Fitting a nanobody to the strands of Protein U

A surface made of β-strands and their connecting loops poses two chemical problems at once. Its exposed leucines, valines and prolines offer greasy patches to cover, while its backbone and polar side chains need hydrogen-bond partners wherever they lose water. The site here, on Protein U from Myxococcus xanthus, presented that mixture to a nanobody, a single antibody domain with three binding loops (CDR1 to CDR3) on a supporting framework.

The target sequence, possibly one domain of the protein: ATATANLNVTANVGGACSIGSGAGGGTLNFGTYDPVVVNSALGVDLFGTGSLSVQCTLLSTAVITLGQGLYPAAGSTAAVPLRRMRNAASTDYLSYFLYMDVTRLIAWGNTSGTGLPFLGLGLPVPVQVYGTVPRGQNVPSGTYNDTVVATITF

The starting nanobody: AVQLQASGGGFVQPGGSLRLSCAASGFTSRFSIMGWFRQAPGKEREFVSSIDELQGTINYADSVKGRFTISRDNSKNTVYLQMNSLRAEDTATYYCAKLVLKSNNIWEVYWGQGTQVTVSS

The two are predicted to dock like this:
Amino acid sequence: ATATANLNVTANVGGACSIGSGAGGGTLNFGTYDPVVVNSALGVDLFGTGSLSVQCTLLSTAVITLGQGLYPAAGSTAAVPLRRMRNAASTDYLSYFLYMDVTRLIAWGNTSGTGLPFLGLGLPVPVQVYGTVPRGQNVPSGTYNDTVVATITF
Amino acid sequence: AVQLQASGGGFVQPGGSLRLSCAASGFTSRFSIMGWFRQAPGKEREFVSSIDELQGTINYADSVKGRFTISRDNSKNTVYLQMNSLRAEDTATYYCAKLVLKSNNIWEVYWGQGTQVTVSS
């Protein structure tokens, strides 16, 4: 003879995400901005690309937002950031833009409606940050820096 | 209606190659992800590879990097998965998927019919 009983086995898997530096160590380096010739008002914009590493549970949804930076221009909002880098040696600023798409058409904001929608693949995914420093900015020489906080909301 | 038609599965010996294709129709968005997932008997569905047009990026699961290549024919809205150096652990039902971002930041996932890939000696 045999006797049996049922054992209920349950677990809860919550959606979870992490975000960190990508291949460039969390740096978007535009390189050299030449306000006199190459990136003058009659020249071209300066482009750069940064990378984040993002992981979410498989098929979970999230939104990645980018802050306004340390030195936003007057009129900057979370939805429409007006980002600037600051000269390390002075109070001079260099305006720049961050985009979520490879064609640089969709600005990357700090609200749920202006952030990058993200779908988890269950593994770390490189997420590109596309940057533009507009031509025609007459600024002193020096190193220009900013820090932008990337936030993943899930 | 969105329709996905996957093809190219079959039987192959270890070390062999197969090319899967997935034709998509009924899609209107340029901001979408197309990709491949697989599920072996008794296992969870797992990610294989994807193309993300918004980000301009391609991703691979670690288990297939260097052996599988995803590509796309934009004129036909078709994605391909070239599978080289196939191993027994690649045996699974392979699913094509289209992940479409709606205007309100909500994803919809469309699955194709599975195609069987069997790698055996």

Numbering runs sequentially along each chain and follows no antibody scheme. All structures and binding outcomes here were computed, with no experimental measurements behind them. A script chose the substitutions, making each variant from the best design so far, the incumbent.

The N104G variant was predicted to bind about as strongly as the starting design, which stayed the incumbent. Neither asparagine nor glycine at this CDR3 position made a lasting contact with the target, so there was little direct interaction to lose.

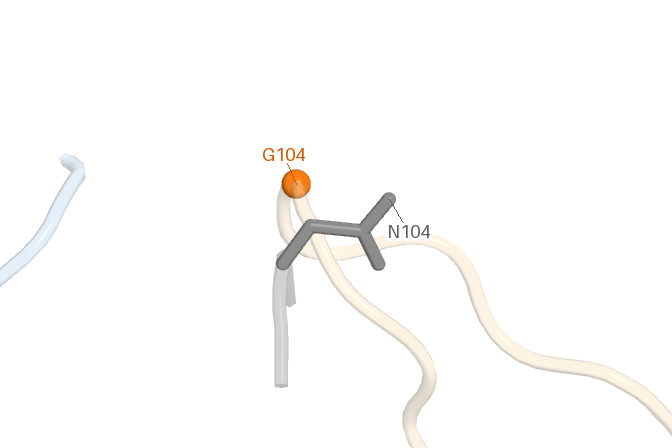
N104G, with no target residue near enough to draw; close-ups show the old side chain in gray, the new one in orange and target residues in blue. These views use one predicted model apiece and draw its polar contacts as dashes; the discussion ignores those that don't recur across predictions.

Against the target, G56D probably made for a worse binder in the prediction, and it was dropped. The CDR2 glycine had grazed target V102 and Y130, whereas aspartate rested against V102. Binder R30 also gained a salt bridge to target D101. These added contacts did not explain the apparent decline.

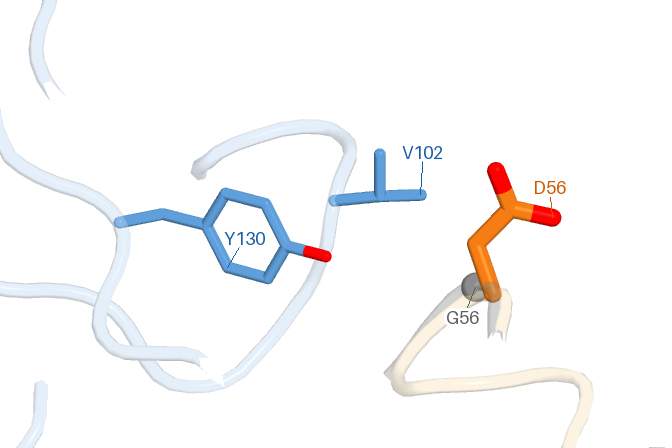
G56D beside target V102 and Y130.

For L54P, N105L and I106D together, the model reported severely impaired binding. No reliable pose emerged. Binder L54 had leaned on target L116 and shared a backbone hydrogen bond with target V102, while the two CDR3 residues had made little or no contact. Proline restricts the backbone and lacks an amide hydrogen, making it a plausible cause, though its effect was not isolated.

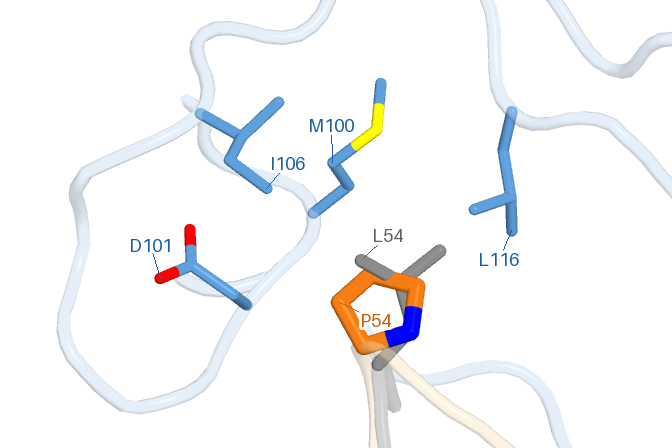
L54P with target M100, D101, I106 and L116.

The computed verdict on L99M was slightly beneficial, and it became the incumbent. Both side chains at this CDR3 position lay against target L119. Elsewhere, binder N59 gained contact with target V125, and binder F37 lost target L59. Methionine is unbranched and more flexible than leucine, so it may have settled more comfortably onto the same hydrophobic patch.

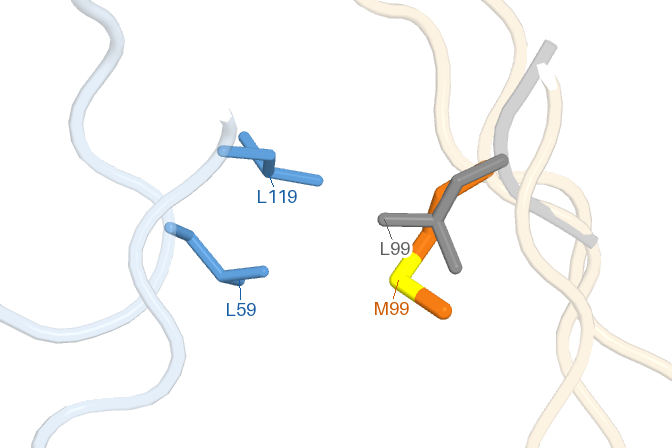
L99M near target L59 and L119.

The variant with F31Y, E53M and Q55Y was expected to bind far less strongly. It could not be placed with confidence. In the incumbent, binder F31 had covered target M100 and P117, and binder E53 had only brushed target V102. Binder Q55 had hydrogen-bonded to the backbone of target M100 and Q128, while its own backbone bonded to target Y130. Tyrosine cannot reproduce the geometry of a glutamine amide, which suggested one cause among the three changes.

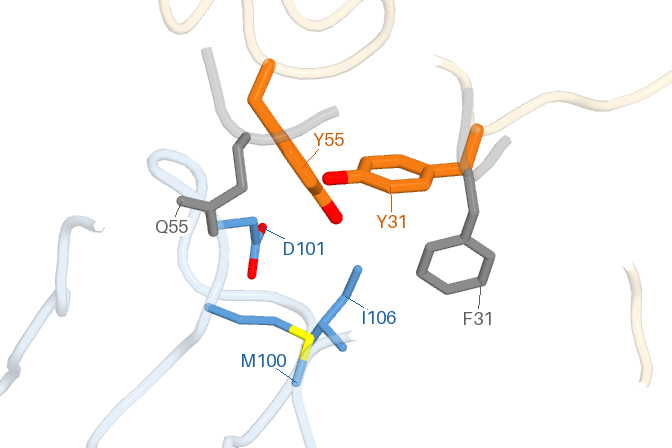
Q55Y and F31Y near target M100, D101 and I106, with the old binder laid onto the new pose.

Q55M with L101I made for a far worse predicted binder. Again there was no dependable pose. Methionine is about the size of glutamine but lacks the amide that had linked binder Q55 to the target backbone. Isoleucine moved the branch point of binder L101, which had sat against target P117. Losing the amide seemed the likelier problem, although either change could have contributed.

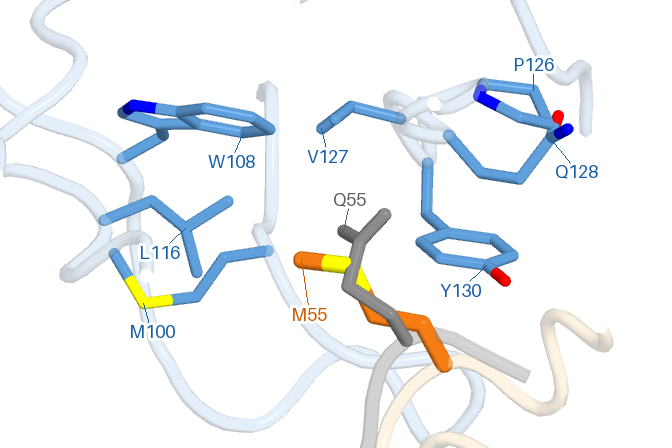
Q55M among target M100, L116, V127, Q128 and Y130.

Modelling T57I gave impaired binding to the target. The CDR2 threonine had skimmed target P126 and Q128, and isoleucine made fuller contact with Q128. Other contacts rearranged: alongside some gains, binder F31, L101 and W107 lost target M100, P117 and T61, respectively. Closer packing at one spot may have cost a better fit across the site.

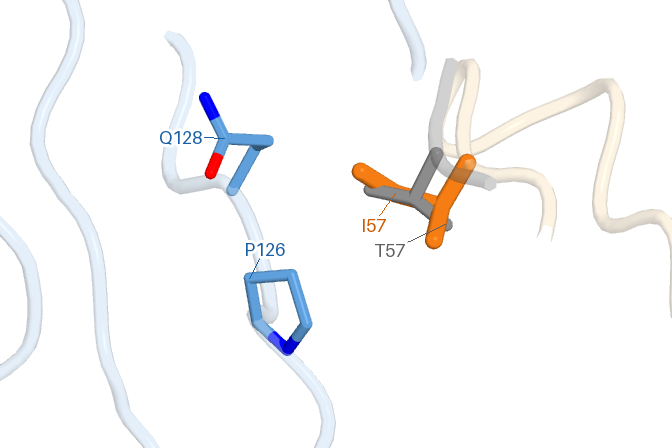
T57I beside target P126 and Q128.

The combination of N59R, M99L and W107K was computed to be highly detrimental. It left no trustworthy pose. Binder W107 had spread over target T61, P117, F118 and L119, and binder N59 had met target L121 and V125. Putting positive charges on these largely nonpolar patches, and removing the broad tryptophan ring, plausibly did the damage. M99L merely reversed an earlier slight gain.

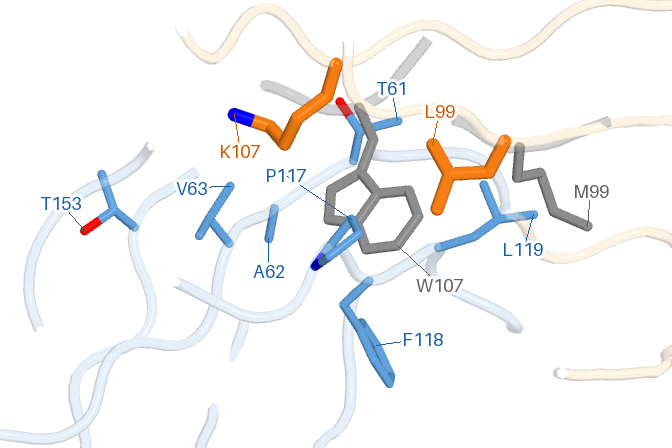
W107K and M99L near target T61, P117, F118 and L119, with the old binder laid onto the new pose.

The variant carrying F31M and G56I was predicted to bind much less strongly. The nanobody adopted a different pose, with its residue 31 leaving target M100 for V63, S112, G113 and G115 while retaining P117. Binder I56 pressed against target M100, D101 and L116, where glycine had only grazed Y130. A bulky, branched residue may not have fitted the original CDR2 arrangement.

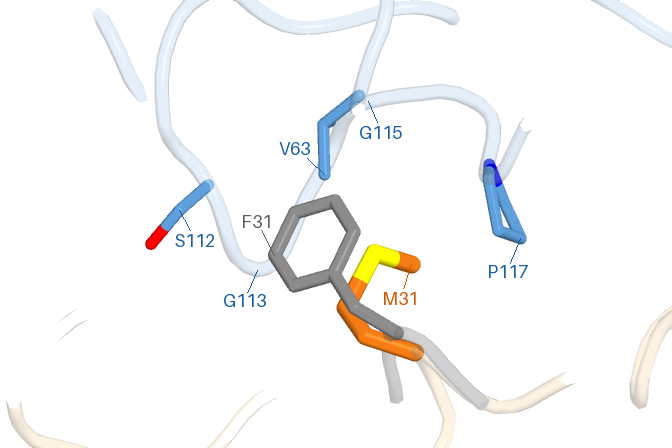
F31M with target V63, S112, G113, G115 and P117, with the old binder laid onto the new pose.

N104G, now on the incumbent carrying M99, made for a worse binder in the model. Position 104 again had no stable contact before or after, but binder F31 traded target M100 and P117 for I106. Since the same substitution had been neutral earlier, any effect was presumably indirect and dependent on the surrounding sequence.

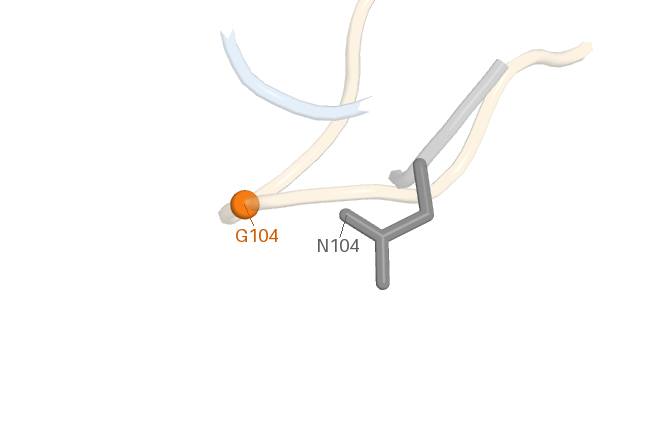
N104G, with the old binder laid onto the new pose and no target residue near enough to draw.

For N105L alone, the model returned essentially unaltered binding, and the incumbent stayed. Asparagine had lightly touched target T61 and V63, and leucine did the same to T61 and S112. Binder W107 gained hydrogen bonds to target T61 and the F118 backbone without evident benefit. This made N105L an unlikely cause of the earlier failure with L54P and I106D.

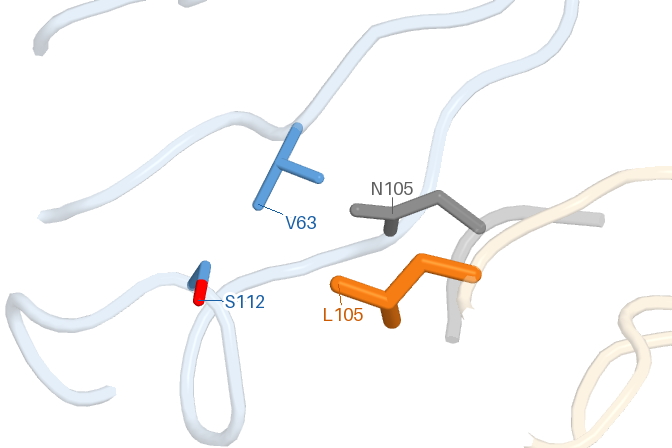
N105L near target V63 and S112.

Pairing G56D with N105L was computed to be inconsequential. Aspartate again settled against target V102, while leucine made no persistent contact. Binder W107 gained a hydrogen bond to the backbone of target F118, but binder Q55 and N59 lost target L116 and L121, respectively. Gains and losses may have cancelled.

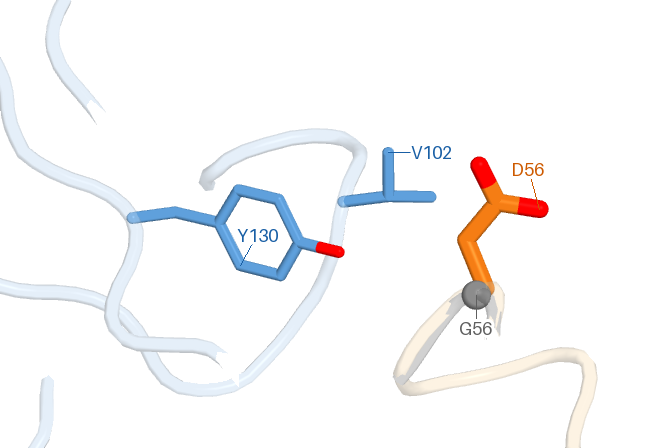
G56D with target V102 and Y130.

The S50M, L54Y and N105S variant was expected to bind far less strongly. Locally, little looked amiss: binder M50 reached target L119 and L121, binder S105 bonded to the backbone of target S112, and binder Y54 kept the backbone bond to target V102. However, position 54 lost target D101, and binder F31 lost target M100 and P117. Extra bulk at 50 or 54 may have strained the fit, but the contacts did not account for so large a drop.

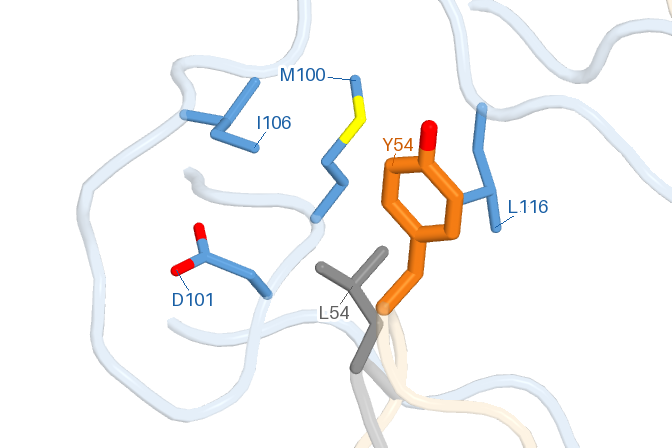
L54Y with target M100, D101, I106 and L116.

Together, N104G and N105R made for an essentially unchanged binder in the prediction. Glycine stayed clear of the target, while arginine went beyond asparagine's light touch to meet target G113 and P117 and bond to the G115 backbone. Binder F31 again exchanged target M100 and P117 for I106. Arginine may have offset the cost of N104G, but the pair was not kept.

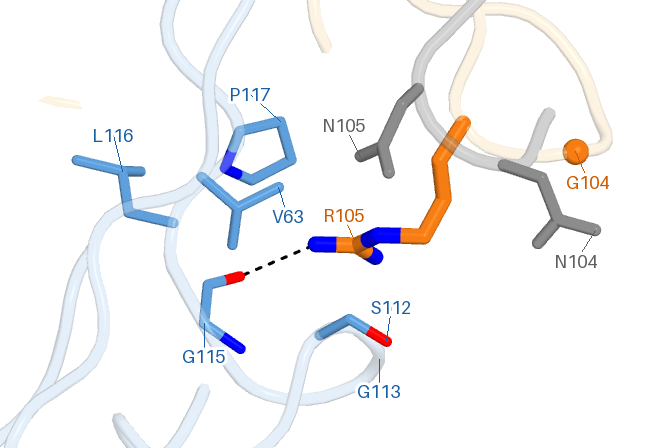
N105R and N104G near target G113, G115 and P117.

Modelling F31M alone showed about the same binding as the incumbent. The pose shifted, and methionine met target I106 in place of M100 and P117, while binder I33 picked up target F118 and L119. This tolerance pointed to G56I, alone or in combination, as the source of that earlier pair's large loss.

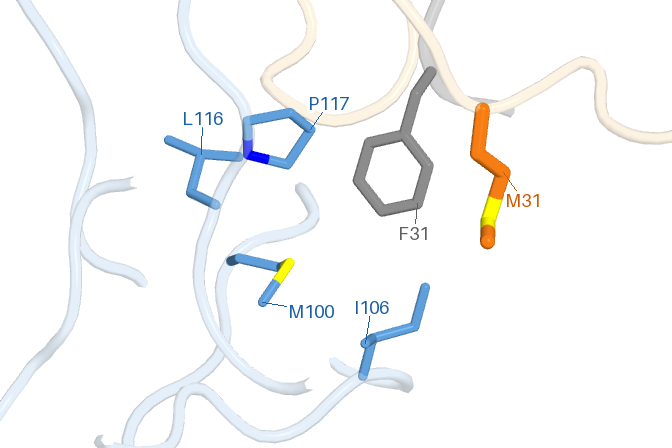
F31M among target M100, I106, L116 and P117.

The computed verdict on L54A, K102R and S103G was beneficial, and all three entered the incumbent. Alanine gave up leucine's contact with target D101 but preserved the backbone bond to target V102, and binder F31 added target I106. Binder positions 102 and 103 had no lasting contact before or after. A smaller residue at 54 may have eased the approach of CDR2, or the other two may have reshaped CDR3; no variant separated these possibilities.

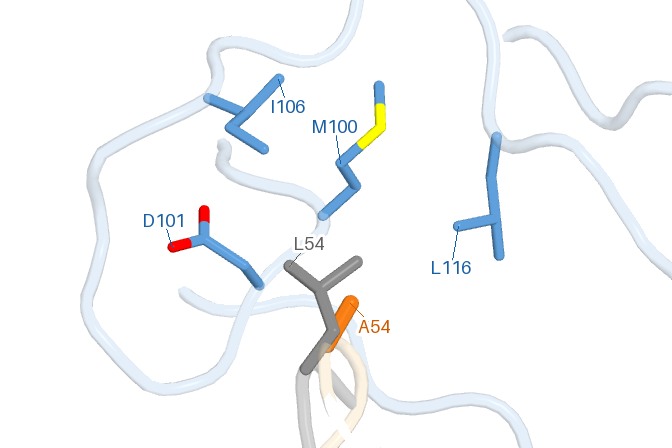
L54A with target M100, D101, I106 and L116.

The G56D and L101N variant was predicted to bind slightly more strongly, and both substitutions were carried forward. Aspartate turned glycine's glancing contact with target V102 into real packing, and asparagine lay against target P117 as leucine had. G56D had previously looked probably harmful alone and neutral with N105L, so the gain could have come from L101N or from the changed surroundings.

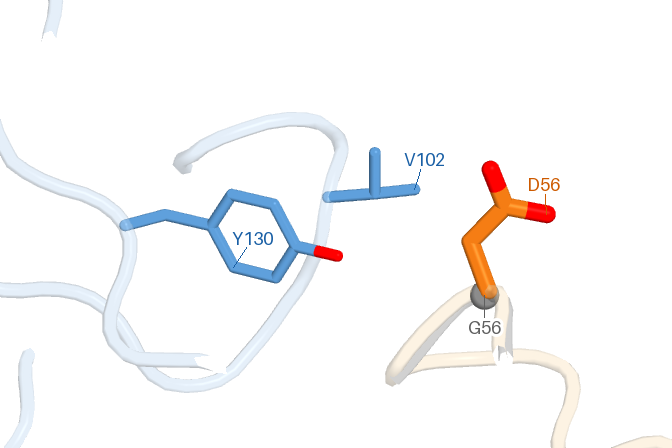
G56D next to target V102 and Y130.

Against the target, N105L with E108D made for a binder predicted to be about as good, and the incumbent stood. Leucine lay against target T61, A62 and V63, which asparagine had only brushed. Neither acidic residue at binder position 108 engaged the target steadily.

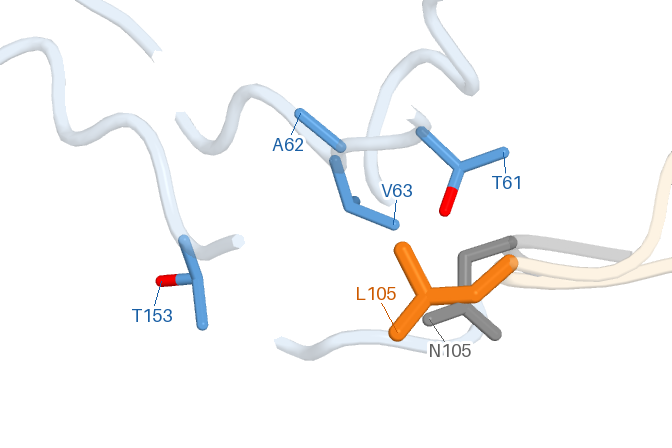
N105L near target T61, A62, V63 and T153.

For N105L by itself on this incumbent, the model again gave unaltered binding, and it was not kept. Leucine made the same closer contacts with target T61, A62 and V63, and binder Q55 gained target L116. Covering this additional patch apparently brought no net reward.

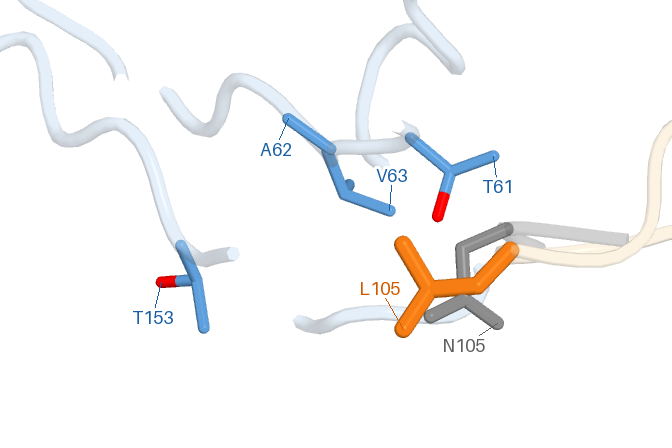
N105L alongside target T61, A62, V63 and T153.

The best design overall carried L54A, G56D, M99 in place of L99, L101N, K102R and S103G. It was predicted to bind far better than the start, with a confidently modelled interface.

Its sequence: AVQLQASGGGFVQPGGSLRLSCAASGFTSRFSIMGWFRQAPGKEREFVSSIDEAQDTINYADSVKGRFTISRDNSKNTVYLQMNSLRAEDTATYYCAKMVNRGNNIWEVYWGQGTQVTVSS

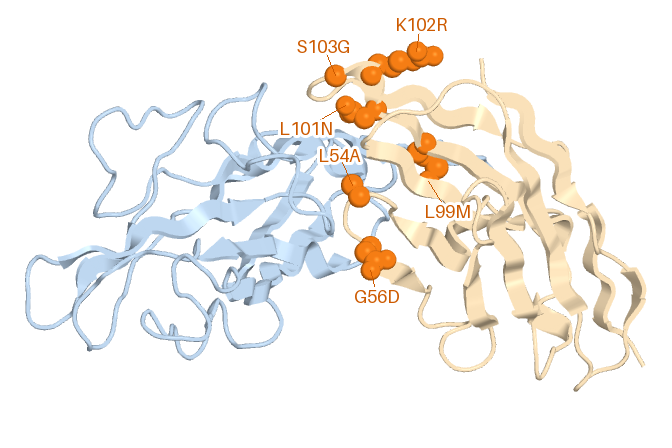
The whole final complex, with the target in pale blue, the binder in pale orange and side chains that differ from the start as orange spheres.

The predictions favored a binder that met the target's backbone with CDR2. Glutamine at binder position 55 supplied hydrogen bonds to the backbone of target M100 and Q128. Position 54 bonded to target V102 through its own backbone, for which alanine sufficed, and aspartate at 56 was acceptable in some settings.

Around that polar anchor, they favored mostly hydrophobic and aromatic cover: binder W107 across target T61 and P117 to L119, binder M99 on target L119, and framework F37 and F47 on the target's loop leucines. Binder F31 covered target M100, I106, L116 and P117, though methionine was tolerated there. Neutral asparagines served at binder positions 59 and 101, and extra contacts from position 105 brought no predicted net gain.

The predictions argued against isoleucine at binder position 57 and offered no support for glycine at 104. With less certainty about the individual causes, since these changes came in groups, they also disfavored replacing Q55, proline or tyrosine at 54, methionine at 50, isoleucine at 56, and positive charges at 59 and 107.